The target is deoxyuridine 5'-triphosphate nucleotidohydrolase from the spider Araneus ventricosus, an enzyme that hydrolyses dUTP. The site is a patch of strands and loops where aliphatic side chains lie among polar and charged ones. The binder is a nanobody of 118 residues, numbered sequentially rather than by an antibody scheme. All structures and outcomes described here are computed predictions, unverified by experiment.

Target sequence: MSPAPLQVDYELTQPFAVAPTVFDGESPGIDFYYPKNGIGLVIEDGRQVTINTHVIVRLSKGMVGVLMDKSSVVTHKGLKVEAGLIDTGYRGEISVVLSNLSGAQKTIKPEEPIAQMFLHVAHHHTLRKVDKIAADTNRGTRGFGTEQSVNRNNANELKKCEIL

Starting nanobody: QVQLVESGGGLVQAGGSLRLSCVVSGSTIGAVALGWYRQAPGKQRELVAAIYSDGDTYYVDSVKGRFTISKDNAKKTVYLQMNSLKPEDTADYFCNLQTVSSDYYSVWGQGTQVTVSS

The two are predicted to dock like this:
């Protein structure tokens, strides 16, 4: 299967909307920006805001979008994107939800990046309830890494991850 | 009651400079930003420059390097220094004070006309 680039169509629903962009290189996300319809937004510490980008996307069949943090936004402003799944058939304007976790008031200016959208293949599935799922895999019931990293004196013993 | 009064507009030749002033009267409690907007005939009003409560600034690309926004808290005045003016900068310029971060509320001045002749 060729890894040809997937096309995402976009529409700006307002003249002050900022076109999303794709950065070449190692970051495959579609960047979204704060619109130019005013001087921006001030977010108090511990508060959450919803930003309408005024961008509509059309994703390729079988794909969904996942809104995620940009490292520059987290690093420079301490703002966290709350998870947002964009369905293949969603034709509404993309909104980005940001939480301010920085400990100080933060400002988002027009044209600043606020999130990225990562494309993911969406598989159809059905759910079936079973009475019990056997722990018959190499991972078993092991999950989250509560493994202790051992110093060099104990480097021979690495516990496998345990989960919930 | 907050009022904004702009001044400093006028006719200037291309390449010239003007400094716009916006005097703010009344309480600015809750203000989060002060900005300059402009509106050319037949166009929508557009943001030109802003200065935020944290001291940060914003400029649209068409004026970066030419315009400078600043404020003088003692005089309750915000300025727009406009250098290297071009005919496309011709517009009515409006001062704006924005309060509250999540529920937009703003006060506008009456505007001052800037005309740049070629």
């Amino acid at each position: 299967m060729s890894p040809a680039p997937l096309q995402v169509d976009y529409e700006l629903t307002q003249p002050f909307a900022v076109a999303p962009t794709v950065f070449d290189g190692e970051s495959p996300g579609i960047d979204f920006y704060y619109p130019k319809n005013g001087i921006g937004l001030v977010i108090e510490d511990g508060r959450q805001v919803t930003i309408n980008t005024h961008v509509i996307v059309r994703l390729s069949k079988g794909m969904v979008g996942v809104l995620m943090d940009k490292s520059s936004v987290v690093t420079h402003k301490g703002l966290k994107v709350e998870a947002g799944l964009i369905d293949t058939g969603y034709r509404g304007e993309i909104s980005v939800v940001l939480s301010n976790l920085s400990g100080a008031q933060k400002t988002i200016k027009p044209e600043e990046p606020i999130a990225q959208m990562f494309l993911h293949v969406a598989h159809h599935h059905t759910l079936r309830k079973v009475d019990k799922i056997a722990a018959d895999t190499n991972r078993g019931t092991r999950g989250f890494g509560t493994e202790q990293s051992v110093n060099r004196n104990n480097a021979n013993e690495l516990k496998k991850c345990e989960i919930l | 009651q907050v009022q904004l009064v702009e001044s400093g507009g006028g006719l200037v030749q291309a390449g010239g400079s003007l400094r716009l002033s916006c005097v703010v009267s009344g309480s600015t409690i809750g203000a989060v930003a002060l900005g300059w907007y402009r509106q050319a005939p037949g166009k929508q009003r557009e943001l030109v420059a802003a200065i935020y409560s944290d001291g940060d600034t914003y400029y649209v690309d068409s004026v970066k390097g030419r315009f400078t926004i600043s404020k003088d808290n003692a005089k309750k005045t915000v300025y727009l220094q406009m250098n290297s003016l071009k005919p496309e900068d011709t517009a009515d310029y409006f001062c704006n004070l924005q309060t509250v971060s999540s529920d937009y509320y703003s006060v506008w001045g009456q505007g001052t006309q800037v005309t740049v002749s070629s």

The starting design, which is the first lead, surrounds target Ile39 with Ala33, Tyr37, Leu47, Ala50, Tyr52 and Gln98. Its CDR2 also reaches target Gln105, Thr107 and Lys109 to Glu111, while Val32 and Ser101 meet target Val42.

Tyr58Ile/Ser101Gly is predicted to make binding weaker. In the lead, Tyr58 of CDR2 rests against target Pro110 and hydrogen-bonds to Glu111, while Ser101 of CDR3 hydrogen-bonds to the backbone of target Val42. Both hydroxyls are removed, and the mutant cannot be placed reliably, so either loss may be responsible.

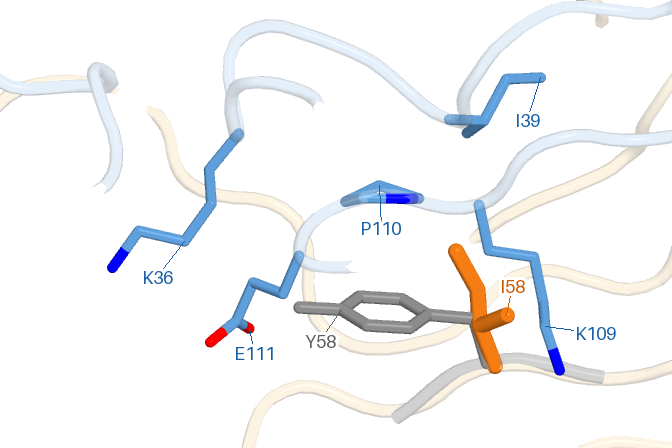
Tyr58Ile laid onto the lead's pose near target Lys109, Pro110 and Glu111, with the old side chain gray, the new one orange and target residues blue. Only one of the repeated predictions is pictured each time, with dashes for its possible hydrogen bonds; the text counts only contacts that most of the models share.

As far as predicted binding goes, Thr57Trp is neutral. This CDR2 threonine only grazes target Lys109, and the tryptophan hydrogen-bonds to it through the backbone, which needs no particular side chain. Binder Tyr37 meanwhile loses contact with target Ile39, and the lead is unchanged.

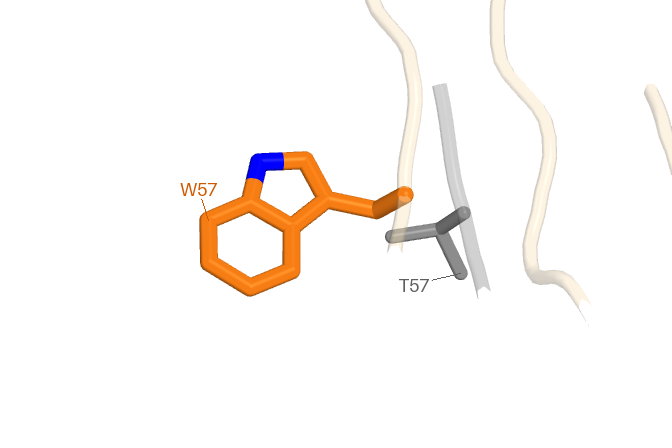
Thr57Trp, with no target residue close enough to draw.

The Ala50Lys/Tyr52Ser/Tyr58Ser/Ser101Ala mutant is expected to bind less tightly than the current lead. It puts a long, charged side chain beside target Ile39 and removes the Tyr52 ring, which lies against target Ile39, Thr107 and Lys109. The hydrogen-bonding groups of Tyr58 and Ser101 are also displaced or removed. No dependable pose emerges, and the four effects cannot be separated.

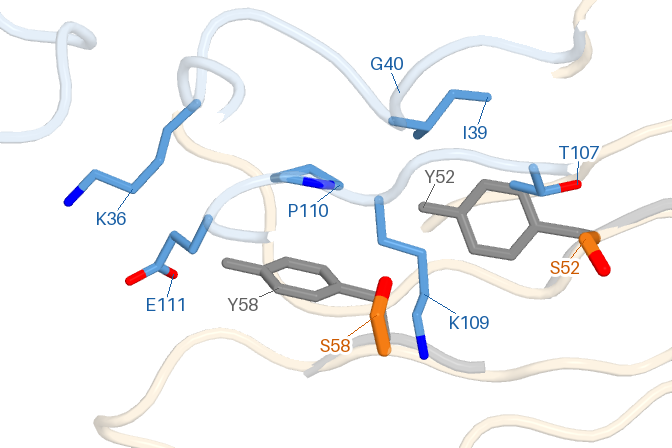
Tyr52Ser and Tyr58Ser laid onto the lead's pose near target Ile39, Thr107, Lys109, Pro110 and Glu111.

Ser53Asp/Ser102Pro is predicted to bind more tightly and becomes the current lead. Ser53 of CDR2 hydrogen-bonds to target Gln105, whereas Asp53 lies against target Ile163 in a shifted pose. Binder Val24 and Thr28 also reach the target's C-terminus, at Leu164 and Ile163 respectively. Position 102 in CDR3 has no lasting contact in either form, although proline may stiffen the loop. Neither mutation can be credited alone.

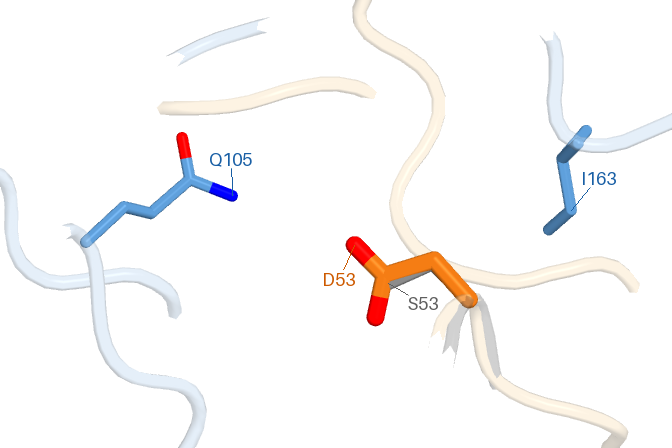
Ser53Asp, with the old binder laid onto the new pose, near target Gln105 and Ile163.

The sequence containing Ala50Ser binds more loosely in the model. The methyl group of Ala50 in CDR2 touches target Ile39, and with serine the pose becomes uncertain. A hydroxyl is probably costly to bury against this hydrocarbon side chain, as the earlier lysine may have been.

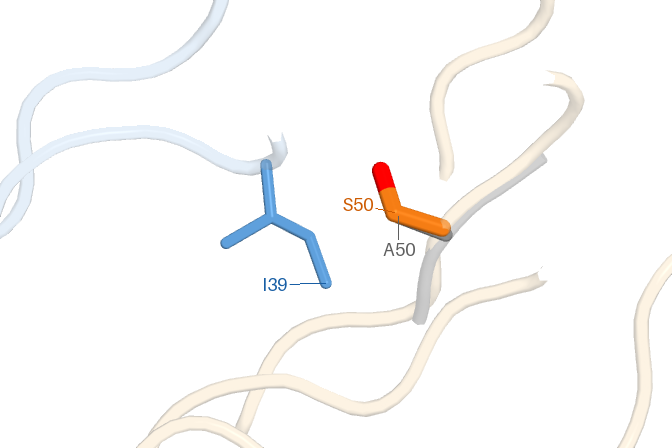
Ala50Ser beside target Ile39.

Val32Ser/Leu34Val/Asp53Leu/Val100Glu appears detrimental to predicted binding. Val32 of CDR1 and Val100 of CDR3 both contact target Val42, while Leu34 and Asp53 contact the target's C-terminus. The mutant has no trustworthy pose. Replacing two valines with polar residues at a nonpolar contact is a plausible cause, though not an isolated one.

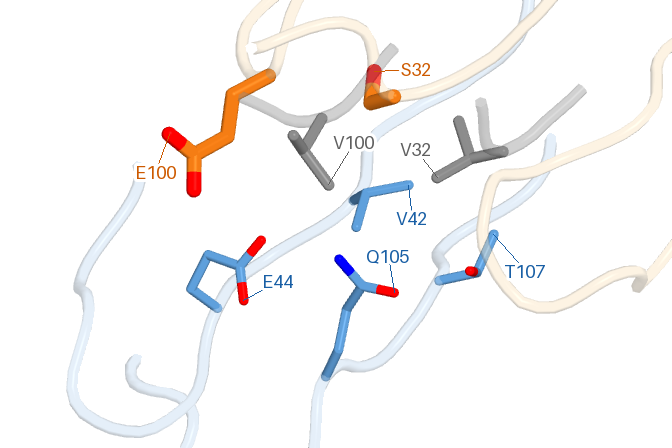
Val100Glu and Val32Ser near target Val42, Glu44, Gln105 and Thr107.

Ile29Leu makes predicted binding no different. Ile29 of CDR1 lies against target Glu162, a contact that leucine does not keep, while binder Val100 gains one with target Gln105. The two changes may offset each other, and the mutation is not retained here.

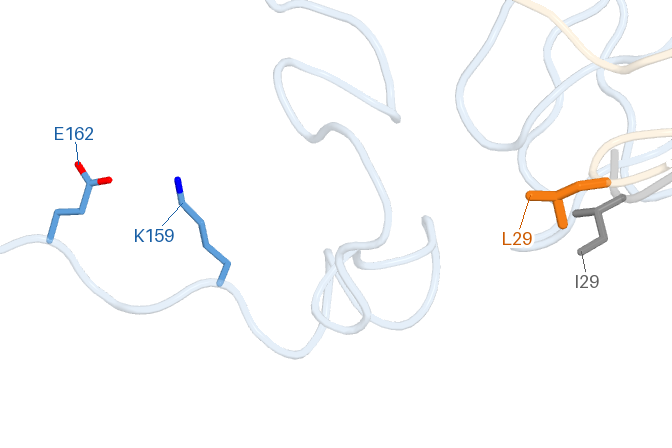
Ile29Leu near target Lys159 and Glu162.

For binding in the model, Thr99Arg is beneficial, and it is carried forward. Neither residue at this CDR3 position holds a steady contact with the target, so the effect seems indirect. The pose shifts, and binder Val24 and Thr28 release the target's C-terminus. Binder Ala31 now meets target Val42 and Gln105 and hydrogen-bonds through its backbone to Glu44.

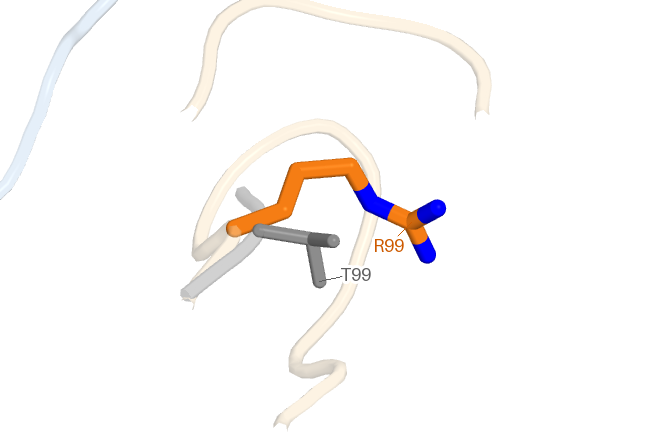
Thr99Arg, with the old binder laid onto the new pose and no target residue close enough to draw.

The Tyr58Ile/Val100Met mutant is expected to bind far less tightly than the current lead. Tyr58 now contacts target Lys109 as well as Pro110 and Glu111, and Val100 sits against target Leu41. Isoleucine offers neither a flat ring nor a hydroxyl, and methionine may be too long for the valine's place. The mutant's placement is unreliable, and either mutation could account for that.

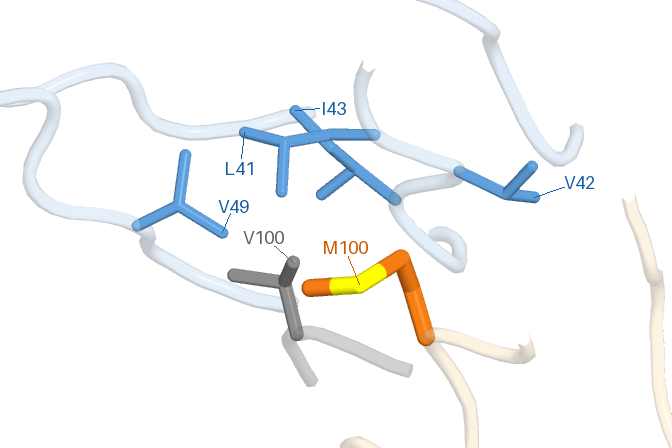
Val100Met near target Leu41, Val42, Ile43 and Val49.

Ala33Lys is predicted to be much looser than the current lead. Ala33 of CDR1 is another small residue touching target Ile39, and lysine leaves the complex without a credible pose. The space probably accommodates neither its length nor its charge.

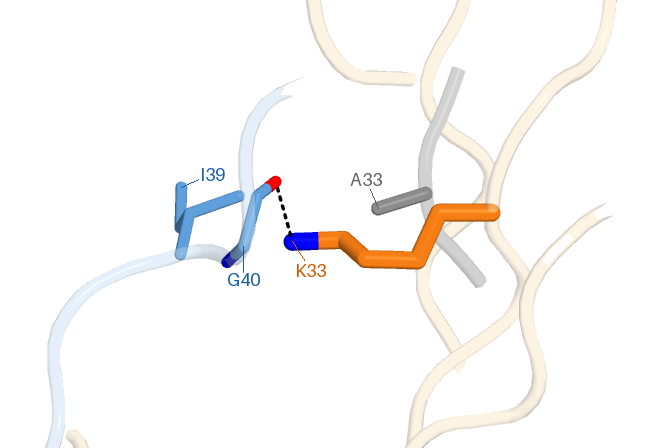
Ala33Lys near target Ile39 and Gly40.

The sequence containing Tyr52Asp/Tyr58Asn/Asn96Phe/Pro102Asp binds far more loosely in the model, and its position is unresolved. In the lead, Tyr52 hydrogen-bonds to the backbone of target Ile39 and covers Gly40, Val42, Thr107 and Lys109. Asn96 and Pro102 of CDR3 only brush target Ile39 and Arg47, respectively. Shortening both CDR2 tyrosines is the likeliest cause, although the other mutations may contribute.

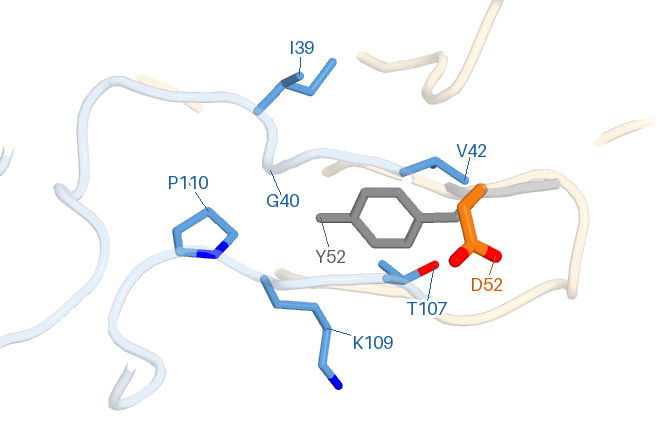
Tyr52Asp laid onto the lead's pose near target Ile39, Gly40, Val42, Thr107 and Lys109.

Leu34Met appears unfavorable for computed binding. Both side chains at this CDR1 position make only marginal contact with target Ile39. Binder Tyr52 gains contact with that residue and Asp53 a hydrogen bond to target Gln105, but Ala31 loses its hold on target Val42, Glu44 and Gln105. Methionine may therefore act by repositioning CDR1.

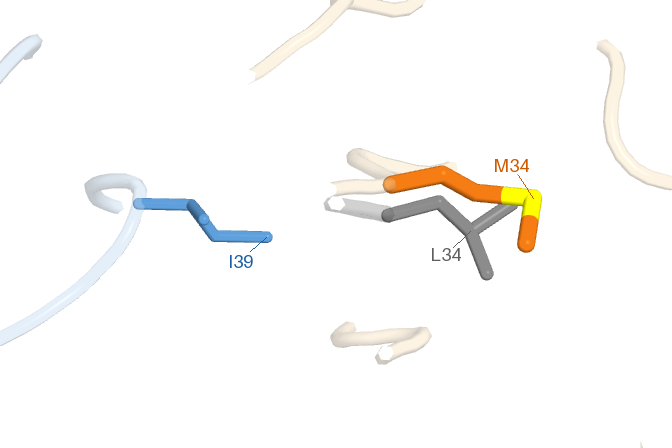
Leu34Met beside target Ile39.

Tyr52Phe makes predicted binding much weaker and leaves no reliable pose. The ring is kept, and only the hydroxyl that bonds to the backbone of target Ile39 is removed. That hydrogen bond thus seems to anchor the interface. The serine and aspartate tried earlier are polar but presumably too short to supply it.

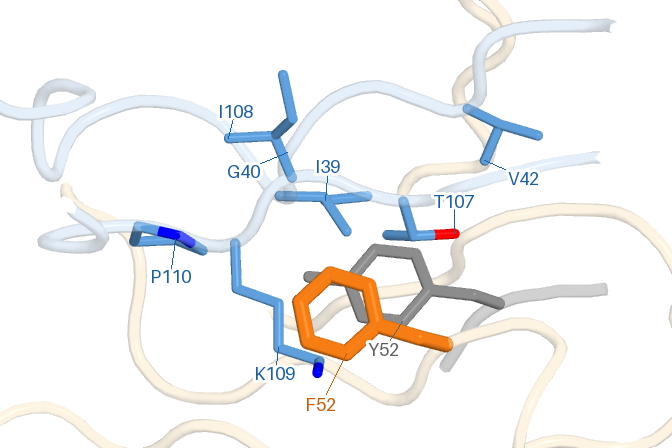
Tyr52Phe near target Ile39, Gly40, Val42, Thr107 and Lys109.

As far as modelled binding goes, Ala31Tyr/Gly35Val/Asp53Ser/Tyr58Val is strongly detrimental. It enlarges Ala31, which lies against target Val42 and Gln105, and Gly35, which skirts target Ile39. It also removes the Tyr58 ring and the charge of Asp53, a residue only lightly touching target Gln105. No clear pose is found. Every mutant lacking Tyr58 so far fares worse, but each carries other mutations too.

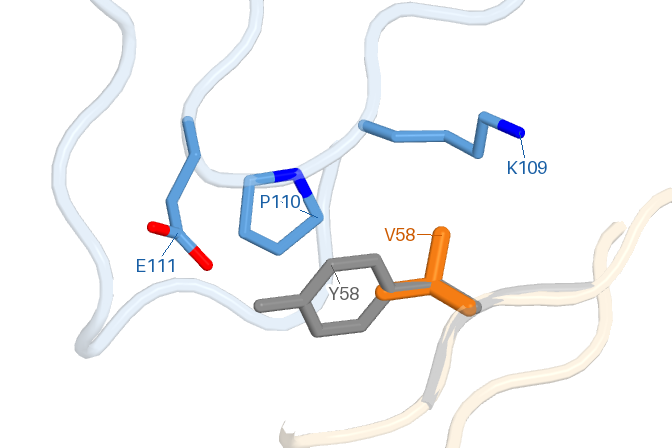
Tyr58Val laid onto the lead's pose near target Lys109, Pro110 and Glu111.

The Val32Tyr/Gln98Asn/Pro102Lys/Asp103Gly mutant is expected to bind more tightly and becomes the current lead. In CDR3, Gln98 rests against target Ile39, whereas the shorter Asn98 hydrogen-bonds to the backbone of target Gly40 and contacts Leu41. Positions 32 and 102 remain at the fringe of target Val42 and Arg47, and position 103 has no lasting contact. Framework residues Tyr37 and Leu47 gain contact with target Gly38, and Leu47 with Pro110, while Ala31 loses its contacts. Asn98 offers the most direct explanation, but it is not tested alone.

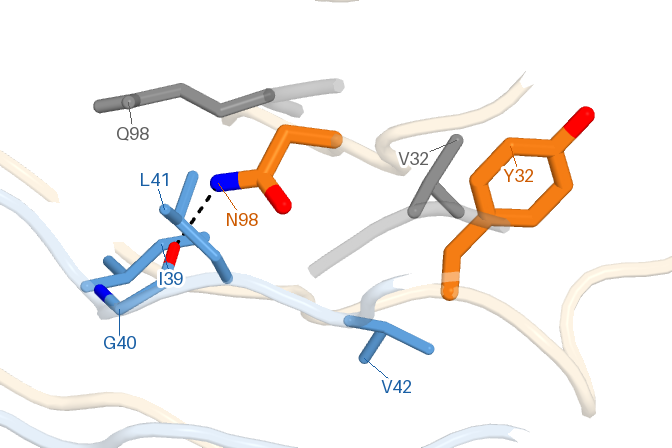
Gln98Asn and Val32Tyr near target Ile39, Gly40, Leu41 and Val42.

Ile29Leu, on this background, is predicted to be tighter than the current lead and is retained. Neither side chain holds a steady target contact. Binder Gly30 gains a backbone hydrogen bond to target Gln105, replacing the bond from Asp53. Binder Asp54 forms a salt bridge with target Lys109, and Leu47 exchanges target Pro110 for Asn37. Leucine may act through the shape of CDR1, and its earlier neutrality suggests that the benefit depends on the surrounding sequence.

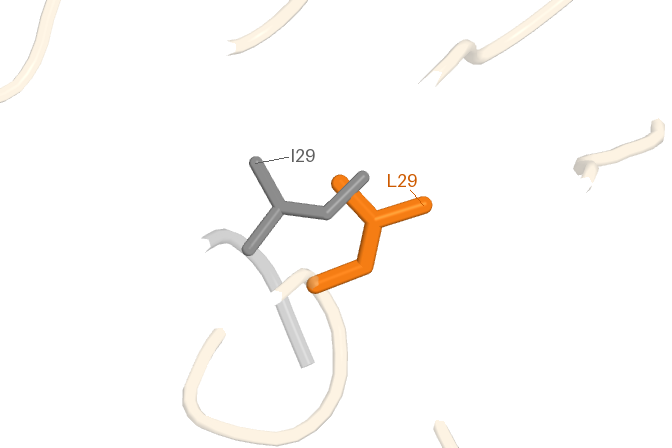
Ile29Leu, with no target residue close enough to draw.

The best design overall carries Ile29Leu/Val32Tyr/Ser53Asp/Gln98Asn/Thr99Arg/Ser102Lys/Asp103Gly. It is predicted to bind far better than the starting nanobody, with a well-defined interface.

Final nanobody: QVQLVESGGGLVQAGGSLRLSCVVSGSTLGAYALGWYRQAPGKQRELVAAIYDDGDTYYVDSVKGRFTISKDNAKKTVYLQMNSLKPEDTADYFCNLNRVSKGYYSVWGQGTQVTVSS

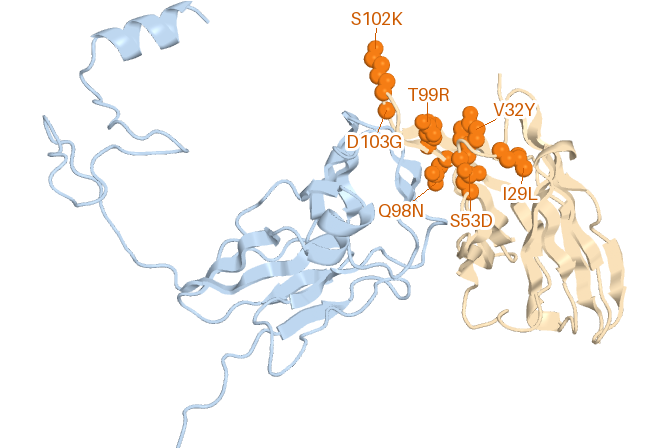
The final complex, with the target pale blue, the binder pale orange and side chains that differ from the start as orange spheres.

The predictions favor a binder that encloses target Ile39, using small nonpolar residues at positions 33 and 50 alongside framework Tyr37 and Leu47. They favor tyrosine at 52, whose hydroxyl reaches the Ile39 backbone, and, less conclusively, tyrosine at 58 against target Pro110 and Glu111. Aspartates at 54 and 56 complement target Lys109.

In the final model, CDR3 follows the adjoining target strand. Asn98 bonds to the backbone of target Gly40, and Arg99 now contacts target Glu44 and bonds to Gln105. Val100 lies against target Leu41, Ile43 and Val49 while pairing backbone to backbone with Val42 and Glu44, which suggests that a compact hydrophobic residue suits it. The predictions argue against polar or charged replacements for the alanines beside Ile39, removal of either CDR2 tyrosine or the Tyr52 hydroxyl, and methionine at position 34.